Side-chain replacements in a minibinder against an SRPBCC family protein

The target is an SRPBCC family protein: MAVLNVHERWIPATPEQVGALIDALAGDDDPLWPYPAWPRMRFDQGLRVGSRGGHGPIGYTVAAYVPGQWVRFRFSAPRGFEGFHEFTVESDEPGSTVLRHVIAMRLHGTARFAWPLVFRWLHDTLIEDCLNRALHAFRPDDGDHRKMTAHVRMLRRLTSQTAARGEAAGGGAGISSGPGRG

The starting binder is: MKAKEYEFEVRIGDDGVEIRLVDATAPVEESFLRMLREGLREMKRENLPWVEVENEDSIVTIMYRDPERGLFVVIVTDRSGVQLARAKLRLV

Computed backbone of the complex, before any changes:
């Protein structure tokens, strides 16, 4: 079964600005991938051709990379996913850039059921979250797309401040037994 | 490192594939046209939404962008992943 799945968003920014989001994928401060709501994207050698990585149960290698423009990942897991997914940046007109994500694959065995029943829905949601993050990087938050109330934002800030104070007070001593933590 | 850009009109019939150049930033390689015809023929024959066609030097990926409007996108890489060309195709 052949799959072509396409998501795209027009971003009010230059191709260079949008392409920088691609270059930061899987990095320490990834502005595009929606961690922690979704499993982190990681690679053993960053966005270098041949690098191996993925997110959650989905594994892939970097098959192609043009900085600021395009990155292609070829699936290595789960079994029965044969193909790739990619991000591309395309100029549309001055002040508008298309960020596009594609899955192009052939499904074998039980993957022919797992994709339409489970993975496609999760994927579509995850990629739209990526595209929303890309859009919001160049626009002020208005609340409608990812309506995060002032209440929730305050809670996240307080949680972050509590963690920082706990770290300073605890000095890592209480957590040093963590070597056994996987 | 700028990829070459092309725009073609294509006709896909039972007797083969016809490709007409609309716009280009570089000369059109005959091998590229051969790979496009091969891929488009396979897409029609097998009712595929995309294909990869490769030779010793390059990989050509052909994908529908808008099947209802007959629009395709094409990306060409060498075997190390360097992008060589991009194209847009439109069915006529």
């Amino acid at each position: 079964m052949a799959v072509l799945n396409v998501h795209e968003r027009w971003i009010p920014a230059t191709p260079e600005q949008v392409g920088a989001l691609i270059d930061a994928l899987a990095g320490d401060d990834d502005p595009l991938w929606p961690y922690p709501a979704w499993p982190r994207m990681r690679f053993d050698q960053g966005l270098r051709v041949g690098s191996r990585g993925g997110h959650g149960p989905i594994g892939y290698t970097v098959a192609a990379y043009v900085p600021g423009q395009w990155v292609r990942f070829r699936f290595s897991a789960p079994r029965g996913f044969e193909g790739f997914h990619e991000f591309t940046v395309e100029s549309d007109e001055p002040g508008s850039t298309v960020l596009r994500h594609v899955i192009a694959m052939r499904l074998h065995g039980t993957a022919r059921f797992a994709w339409p029943l489970v993975f496609r829905w999760l994927h579509d949601t995850l990629i739209e979250d990526c595209l929303n993050r890309a859009l919001h990087a160049f626009r002020p938050d208005d609340g409608d797309h990812r309506k995060m109330t002032a209440h929730v934002r305050m809670l996240r800030r307080l949680t972050s401040q509590t963690a920082a104070r706990g770290e300073a007070a605890g000095g890592g001593a209480g957590i040093s037994s963590g070597p056994g933590r996987g | 490192m700028k990829a070459k850009e092309y725009e073609f009109e294509v006709r896909i019939g039972d007797d083969g594939v016809e490709i007409r150049l609309v716009d280009a930033t570089a000369p059109v390689e005959e091998s590229f046209l051969r790979m496009l015809r091969e891929g488009l023929r396979e897409m029609k024959r097998e009712n595929l939404p995309w294909v990869e066609v490769e030779n010793e030097d390059s990989i050509v990926t052909i994908m529908y962008r808008d099947p209802e409007r007959g629009l395709f996108v094409v990306i060409v890489t060498d075997r190390s992943g360097v992008q060589l060309a991009r194209a847009k195709l439109r069915l006529v």

All structures here are computed rather than measured, so read every effect on binding as a prediction.

Trial 1. R86K changes an arginine on binder strand 6 that only grazes target Q69 and V89. With it introduced, the predicted affinity rises. The lysine keeps the positive charge and just brushes Q69, while binder R65 now rests against target R100. These small changes do not clearly explain the gain. R86K is carried forward.

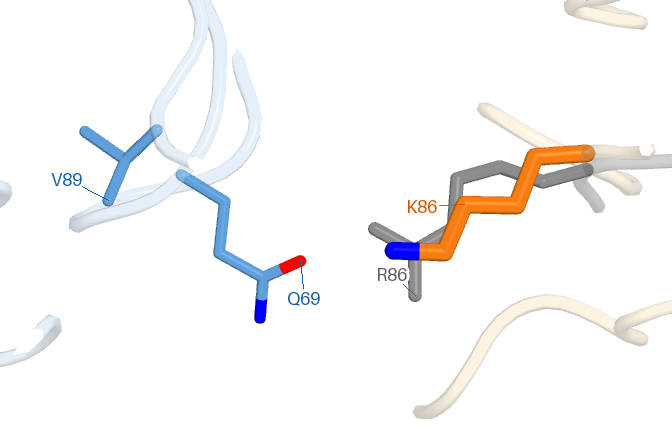
R86K beside target Q69 and V89, with the old side chain gray, the new one orange and target residues blue. The close-ups each come from a single predicted structure, whose polar contacts are dashed; the text goes by what most predictions agree on, which may be fewer bonds.

Trial 2. E52D shortens the glutamate on binder strand 3 that forms a salt bridge with target R74. In the model, this variant seems to bind far less strongly than the best design so far, and it is dropped. Aspartate keeps the charge but hardly reaches R74, so length probably matters. A hydrogen bond gained between binder W50 and the backbone of target M105 does not compensate.

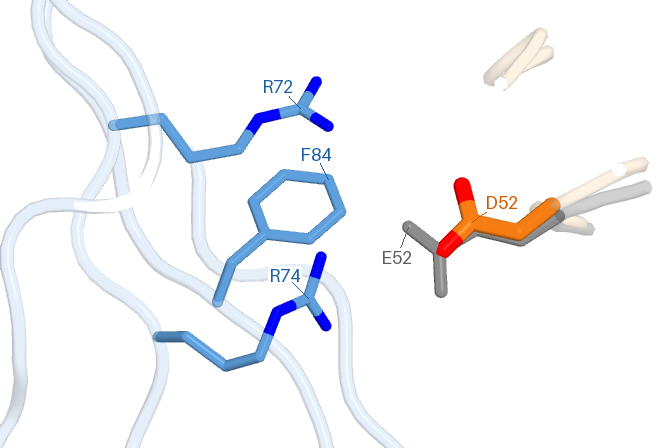
E52D with target R72, R74 and F84.

Trial 3. G81Y puts a tyrosine in a binder loop, where glycine lightly touches target A63, A64 and Y65. Predicted binding is impaired, so glycine stays. Y81 packs against target V49, A63 and A64 and hydrogen-bonds to the A63 backbone, but the binder shifts. Although binder L84 and K86 gain contacts, M63 loses target F84, and R65 loses target E90 and R100. Making room for the ring apparently costs more than it returns.

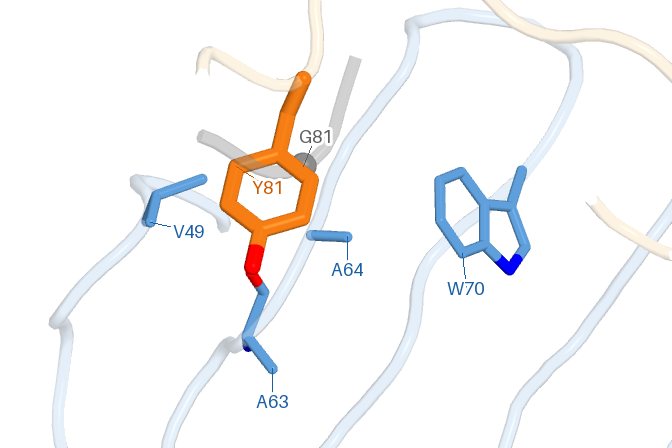
G81Y near target V49, A63, A64 and W70, with the old binder laid onto the new pose.

Trial 4. L48F and T61D come together. Binder L48, in a loop, skims target A2 and R106, while T61, on strand 4, hydrogen-bonds to target R72 and lies against R72 and F84. With both introduced, the computed affinity falls sharply, and neither is kept. F48 packs against target A2, M105 and R106, and D61 forms a salt bridge with R72. However, binder W50 loses its hydrogen bond to target V3, among other losses that may outweigh the gains. Neither replacement can be blamed alone.

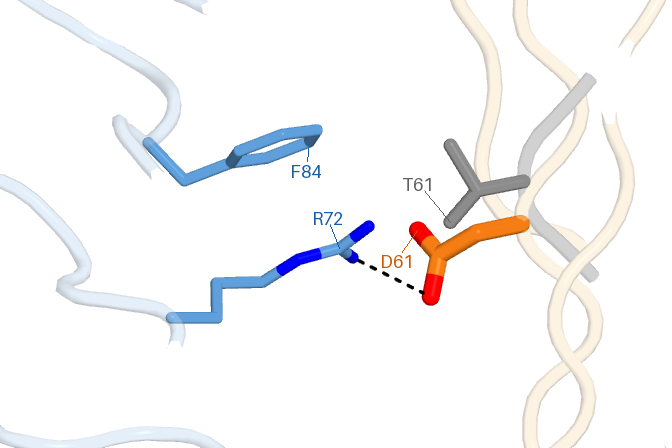
T61D with target R72 and F84.

Trial 5. E52K reverses the charge of the binder glutamate paired with target R74. The variant is predicted to bind much more weakly than the best design so far and is set aside. K52 finds no lasting partner, and the salt bridge from binder R65 to target E8 also disappears. Losing these pairings together probably contributes to the drop.

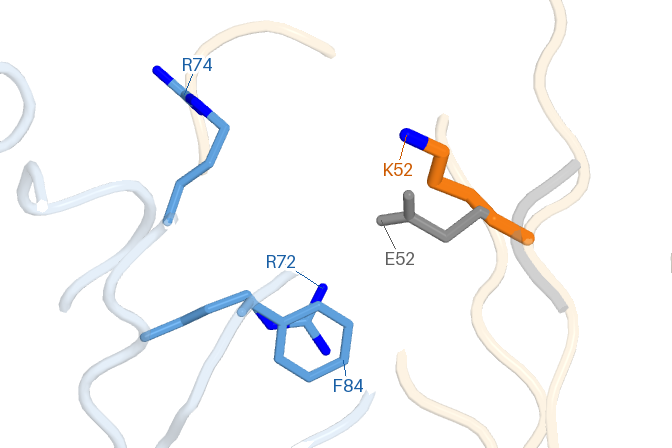
E52K with target R72, R74 and F84.

Trial 6. M63W enlarges a methionine on binder strand 4 that nestles against target L4 and F84. Modelled binding is severely impaired, so methionine stays. The binder cannot be placed reliably, leaving no new contacts to read. A flexible methionine plausibly fits a space that a rigid indole ring cannot.

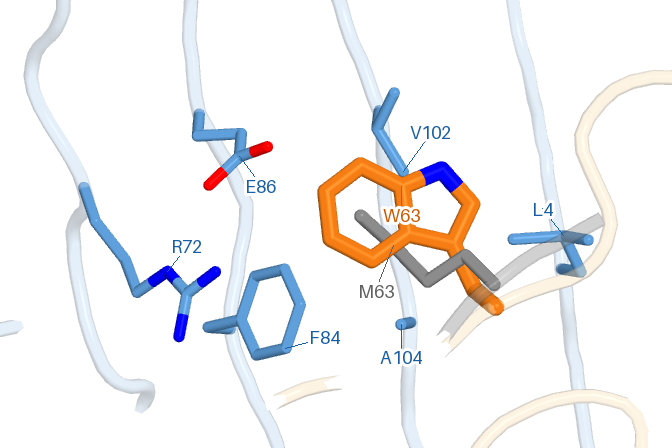
M63W among target L4, R72, F84, E86, V102 and A104.

Trial 7. T61M replaces the binder threonine that hydrogen-bonds to target R72 and touches F84. With this replacement, the predicted affinity falls steeply, and threonine is retained. M61 still meets F84 but has no hydroxyl for R72. Binder E52, M63 and I75 also lose their contacts with target R74, F84 and W70, respectively, which suggests that the longer side chain disturbs its neighbors.

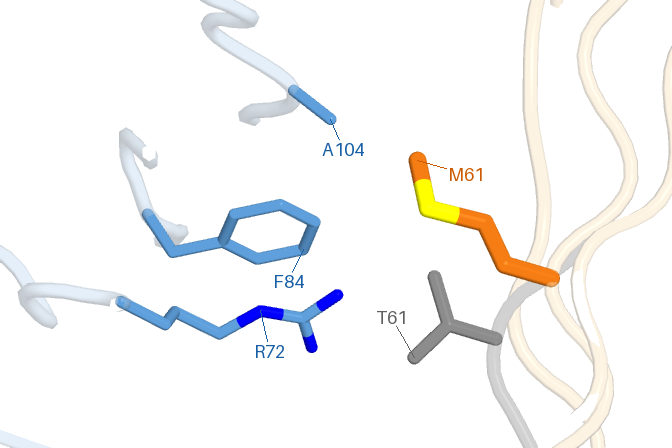
T61M with target R72, F84 and A104.

Trial 8. E52N neutralizes the binder's partner for target R74, and V73L enlarges a strand 5 valine that scarcely reaches target R100. The model suggests far weaker binding than for the best design so far, and both are discarded. No dependable arrangement of the complex emerges. Asparagine cannot form a salt bridge, but its effect cannot be separated from the leucine's.

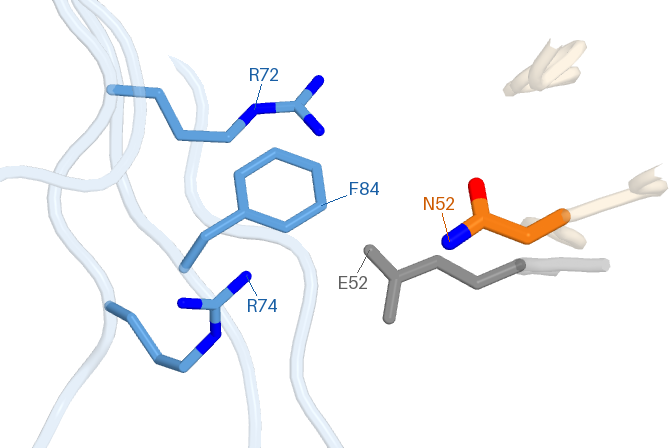
E52N with target R72, R74 and F84.

Trial 9. W50N removes the tryptophan on binder strand 3, which hydrogen-bonds to the backbone of target V3 and covers A104 and M105. Predicted binding is badly impaired, so W50 remains. The variant's position on the target is uncertain. Asparagine can donate a hydrogen bond, but it probably lacks the reach and broad packing surface of the indole.

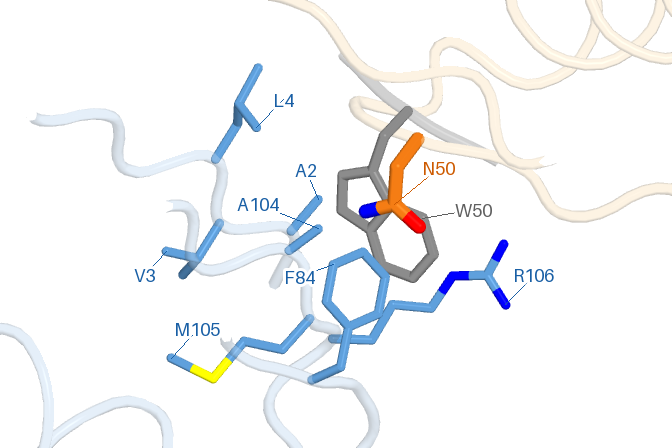
W50N near target V3, L4, A104 and M105.

Trial 10. Q83Y replaces a binder loop glutamine lying against target V66 and W70. With tyrosine introduced, the computed affinity holds about steady, and the replacement is not adopted. Y83 touches the same residues, while binder R65 loses its salt bridge to target E8. The ring seems to offer little that glutamine does not already supply.

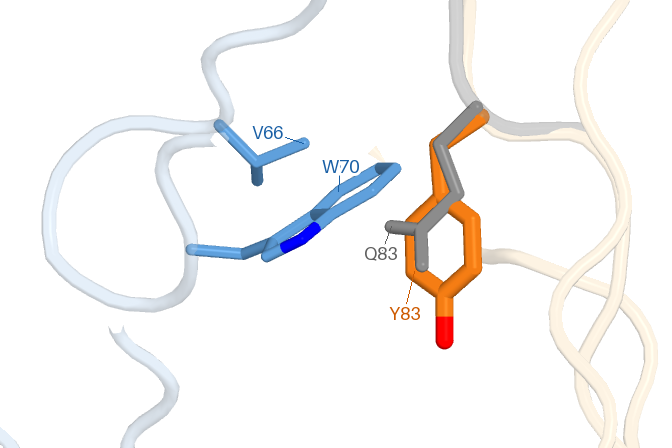
Q83Y with target V66 and W70.

Trial 11. W50I puts a branched hydrophobic side chain in place of the binder tryptophan that contacts target V3, A104 and M105. This variant is expected to bind far less strongly than the best design so far and is dropped. The model gives no trustworthy placement. Hydrophobicity alone appears insufficient, as isoleucine has neither the flat ring nor its NH donor.

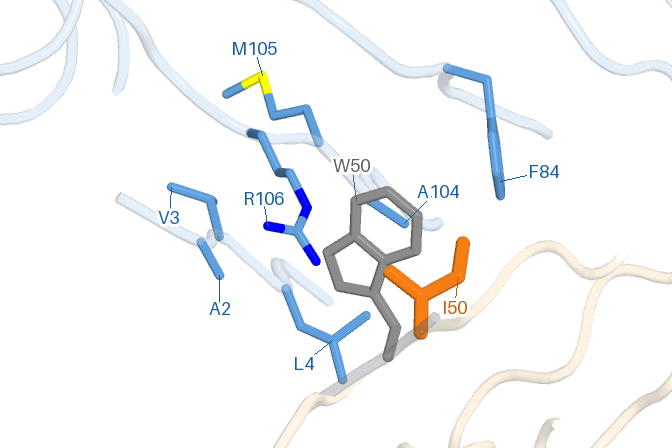
W50I near target V3, L4, A104 and M105.

Trial 12. E52M removes the binder's charge opposite target R74, while M63D places a charge where methionine meets target L4 and F84. Computed binding is greatly impaired, and neither is kept. Without a reliable complex, only chemistry offers a guide. Losing a salt bridge and pressing a carboxylate against nonpolar residues could each be costly.

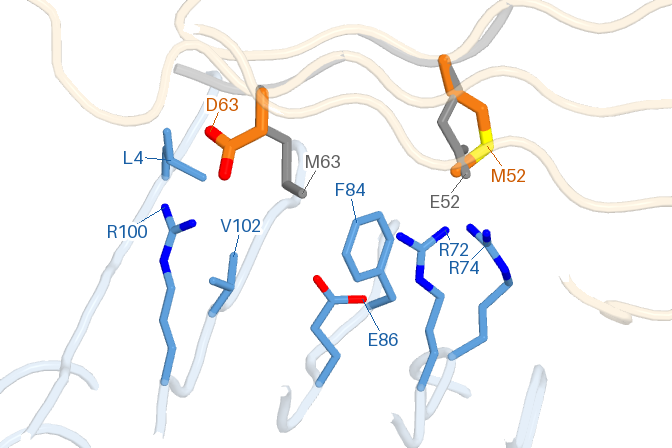
E52M and M63D near target L4, R72, R74 and F84, with the variant laid onto the earlier design's pose.

Trial 13. R65I replaces an arginine on binder strand 4 that forms salt bridges with target E8 and E90 but also lies against the positively charged target R100. With isoleucine introduced, the predicted affinity rises. I65 packs against target V6 and R100, although the salt bridges are gone and binder T61 loses its hydrogen bond to target R72. Nonpolar packing and relief from like-charge repulsion probably outweigh these losses. R65I is carried forward with R86K.

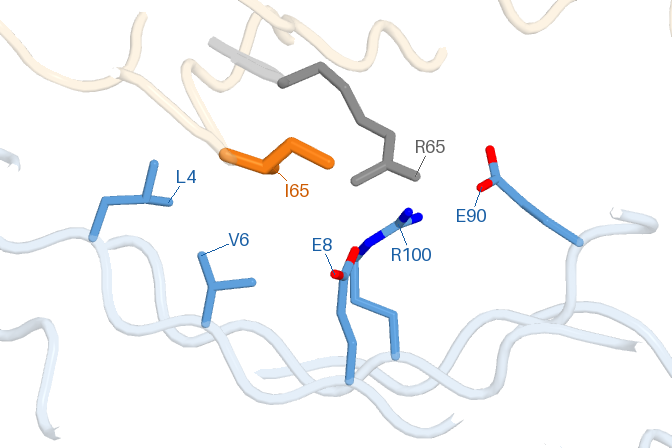
R65I with target L4, V6, E8, E90 and R100.

Trial 14. E52W and I65W put tryptophans at the binder position paired with target R74 and the one touching target V6 and R100. In the model, the variant seems to bind far more weakly than the best design so far, and it is rejected. It settles into no convincing position. Either bulky ring could crowd the interface, and this trial cannot distinguish them.

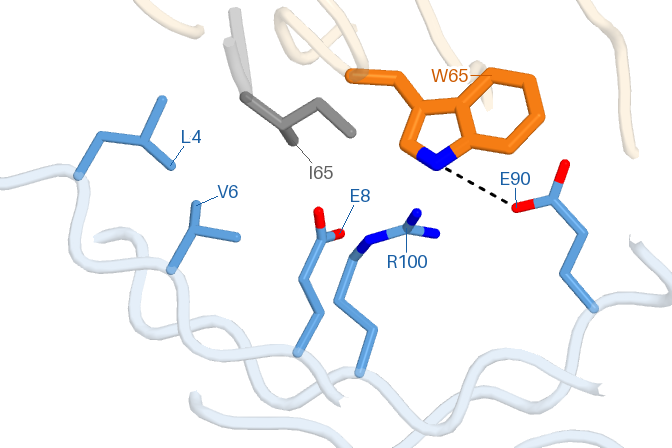
I65W with target L4, V6, E8, E90 and R100.

Trial 15. W50V shrinks the binder tryptophan, which at this stage hydrogen-bonds to the backbones of target V3 and M105 and packs against L4, A104, M105 and R106. Predicted binding is heavily impaired, so tryptophan stays. Valine reaches only A104. As with asparagine and isoleucine, the likely problem is that a smaller side chain cannot combine wide packing with these backbone hydrogen bonds.

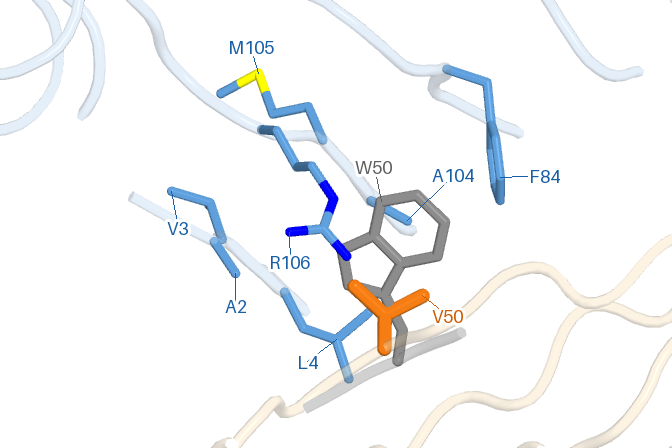
W50V near target V3, L4, A104, M105 and R106.

Trial 16. E52R reverses the binder's charge facing target R74, and K88R replaces a strand 6 lysine that grazes target E90 and S91. With both introduced, the modelled affinity is roughly unchanged, and neither is adopted. R52 has no stable target contact, and R88 only brushes E90. The contacts do not explain why this pair is tolerated when the other variants at position 52 fare so poorly. The R74 salt bridge is apparently dispensable in some settings.

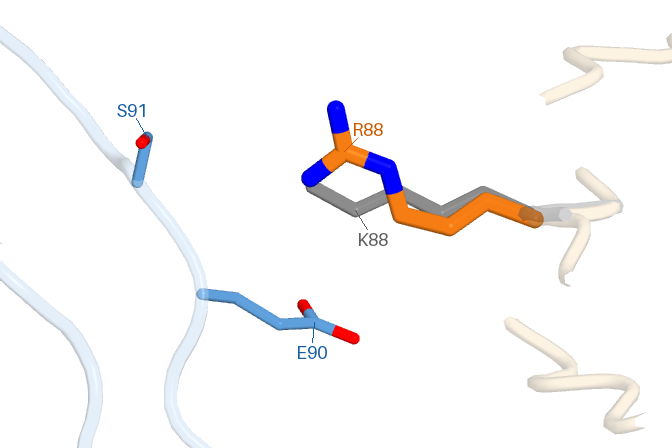
K88R with target E90 and S91.

Trial 17. E68R changes a binder loop residue with no persistent target contact, and I75T changes a strand 5 isoleucine resting on target W70. The variant is predicted to bind more strongly than the best design so far, and both are carried forward. T75 keeps the W70 contact and adds a hydrogen bond to target R72. Binder T61 regains its own bond to R72, and binder K88 packs against target E90. The new hydroxyl is a plausible cause, but R68, though still without a partner, alters the overall charge, and neither replacement is tested alone.

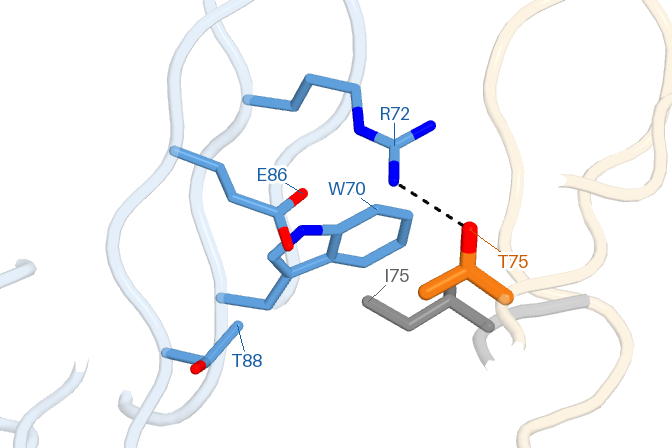
I75T with target W70, R72, E86 and T88.

The best design overall carries R65I, E68R, I75T and R86K, and it is predicted to bind far better than the start, with a confidently modelled interface: MKAKEYEFEVRIGDDGVEIRLVDATAPVEESFLRMLREGLREMKRENLPWVEVENEDSIVTIMYIDPRRGLFVVTVTDRSGVQLAKAKLRLV

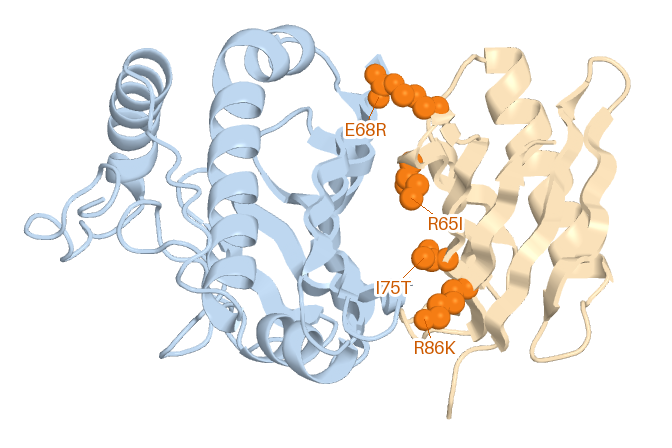
The final complex, with the target pale blue, the binder pale orange and side chains that differ from the start shown as orange spheres.

Against this target, the predictions favor well-fitted nonpolar packing on its strands, with polar partners for its R72 and R74. Binder position 50 calls for tryptophan, which covers target L4, A104 and M105 while hydrogen-bonding to backbone. Methionine suits position 63, against target L4 and F84, and isoleucine does better than arginine at 65, beside target V6 and R100.

On the polar side, the favored design has threonines at binder positions 61 and 75, offering hydroxyls to target R72 while packing against F84 and W70. Glutamate at 52 is the best-supported partner for target R74, despite the tolerated E52R and K88R pair. Around these, binder P49 meets target A2 and L4, binder T77 and Q83 meet target W70, and binder K88 pairs with target E90. Lysine is preferred to arginine at 86, for unclear reasons.

The predictions argue against smaller side chains at binder position 50, aspartate or lysine at 52, and added bulk at 61, 63 or 81. Judge any new contact by what happens across the rest of the interface, because a local gain can come with weaker predicted binding overall.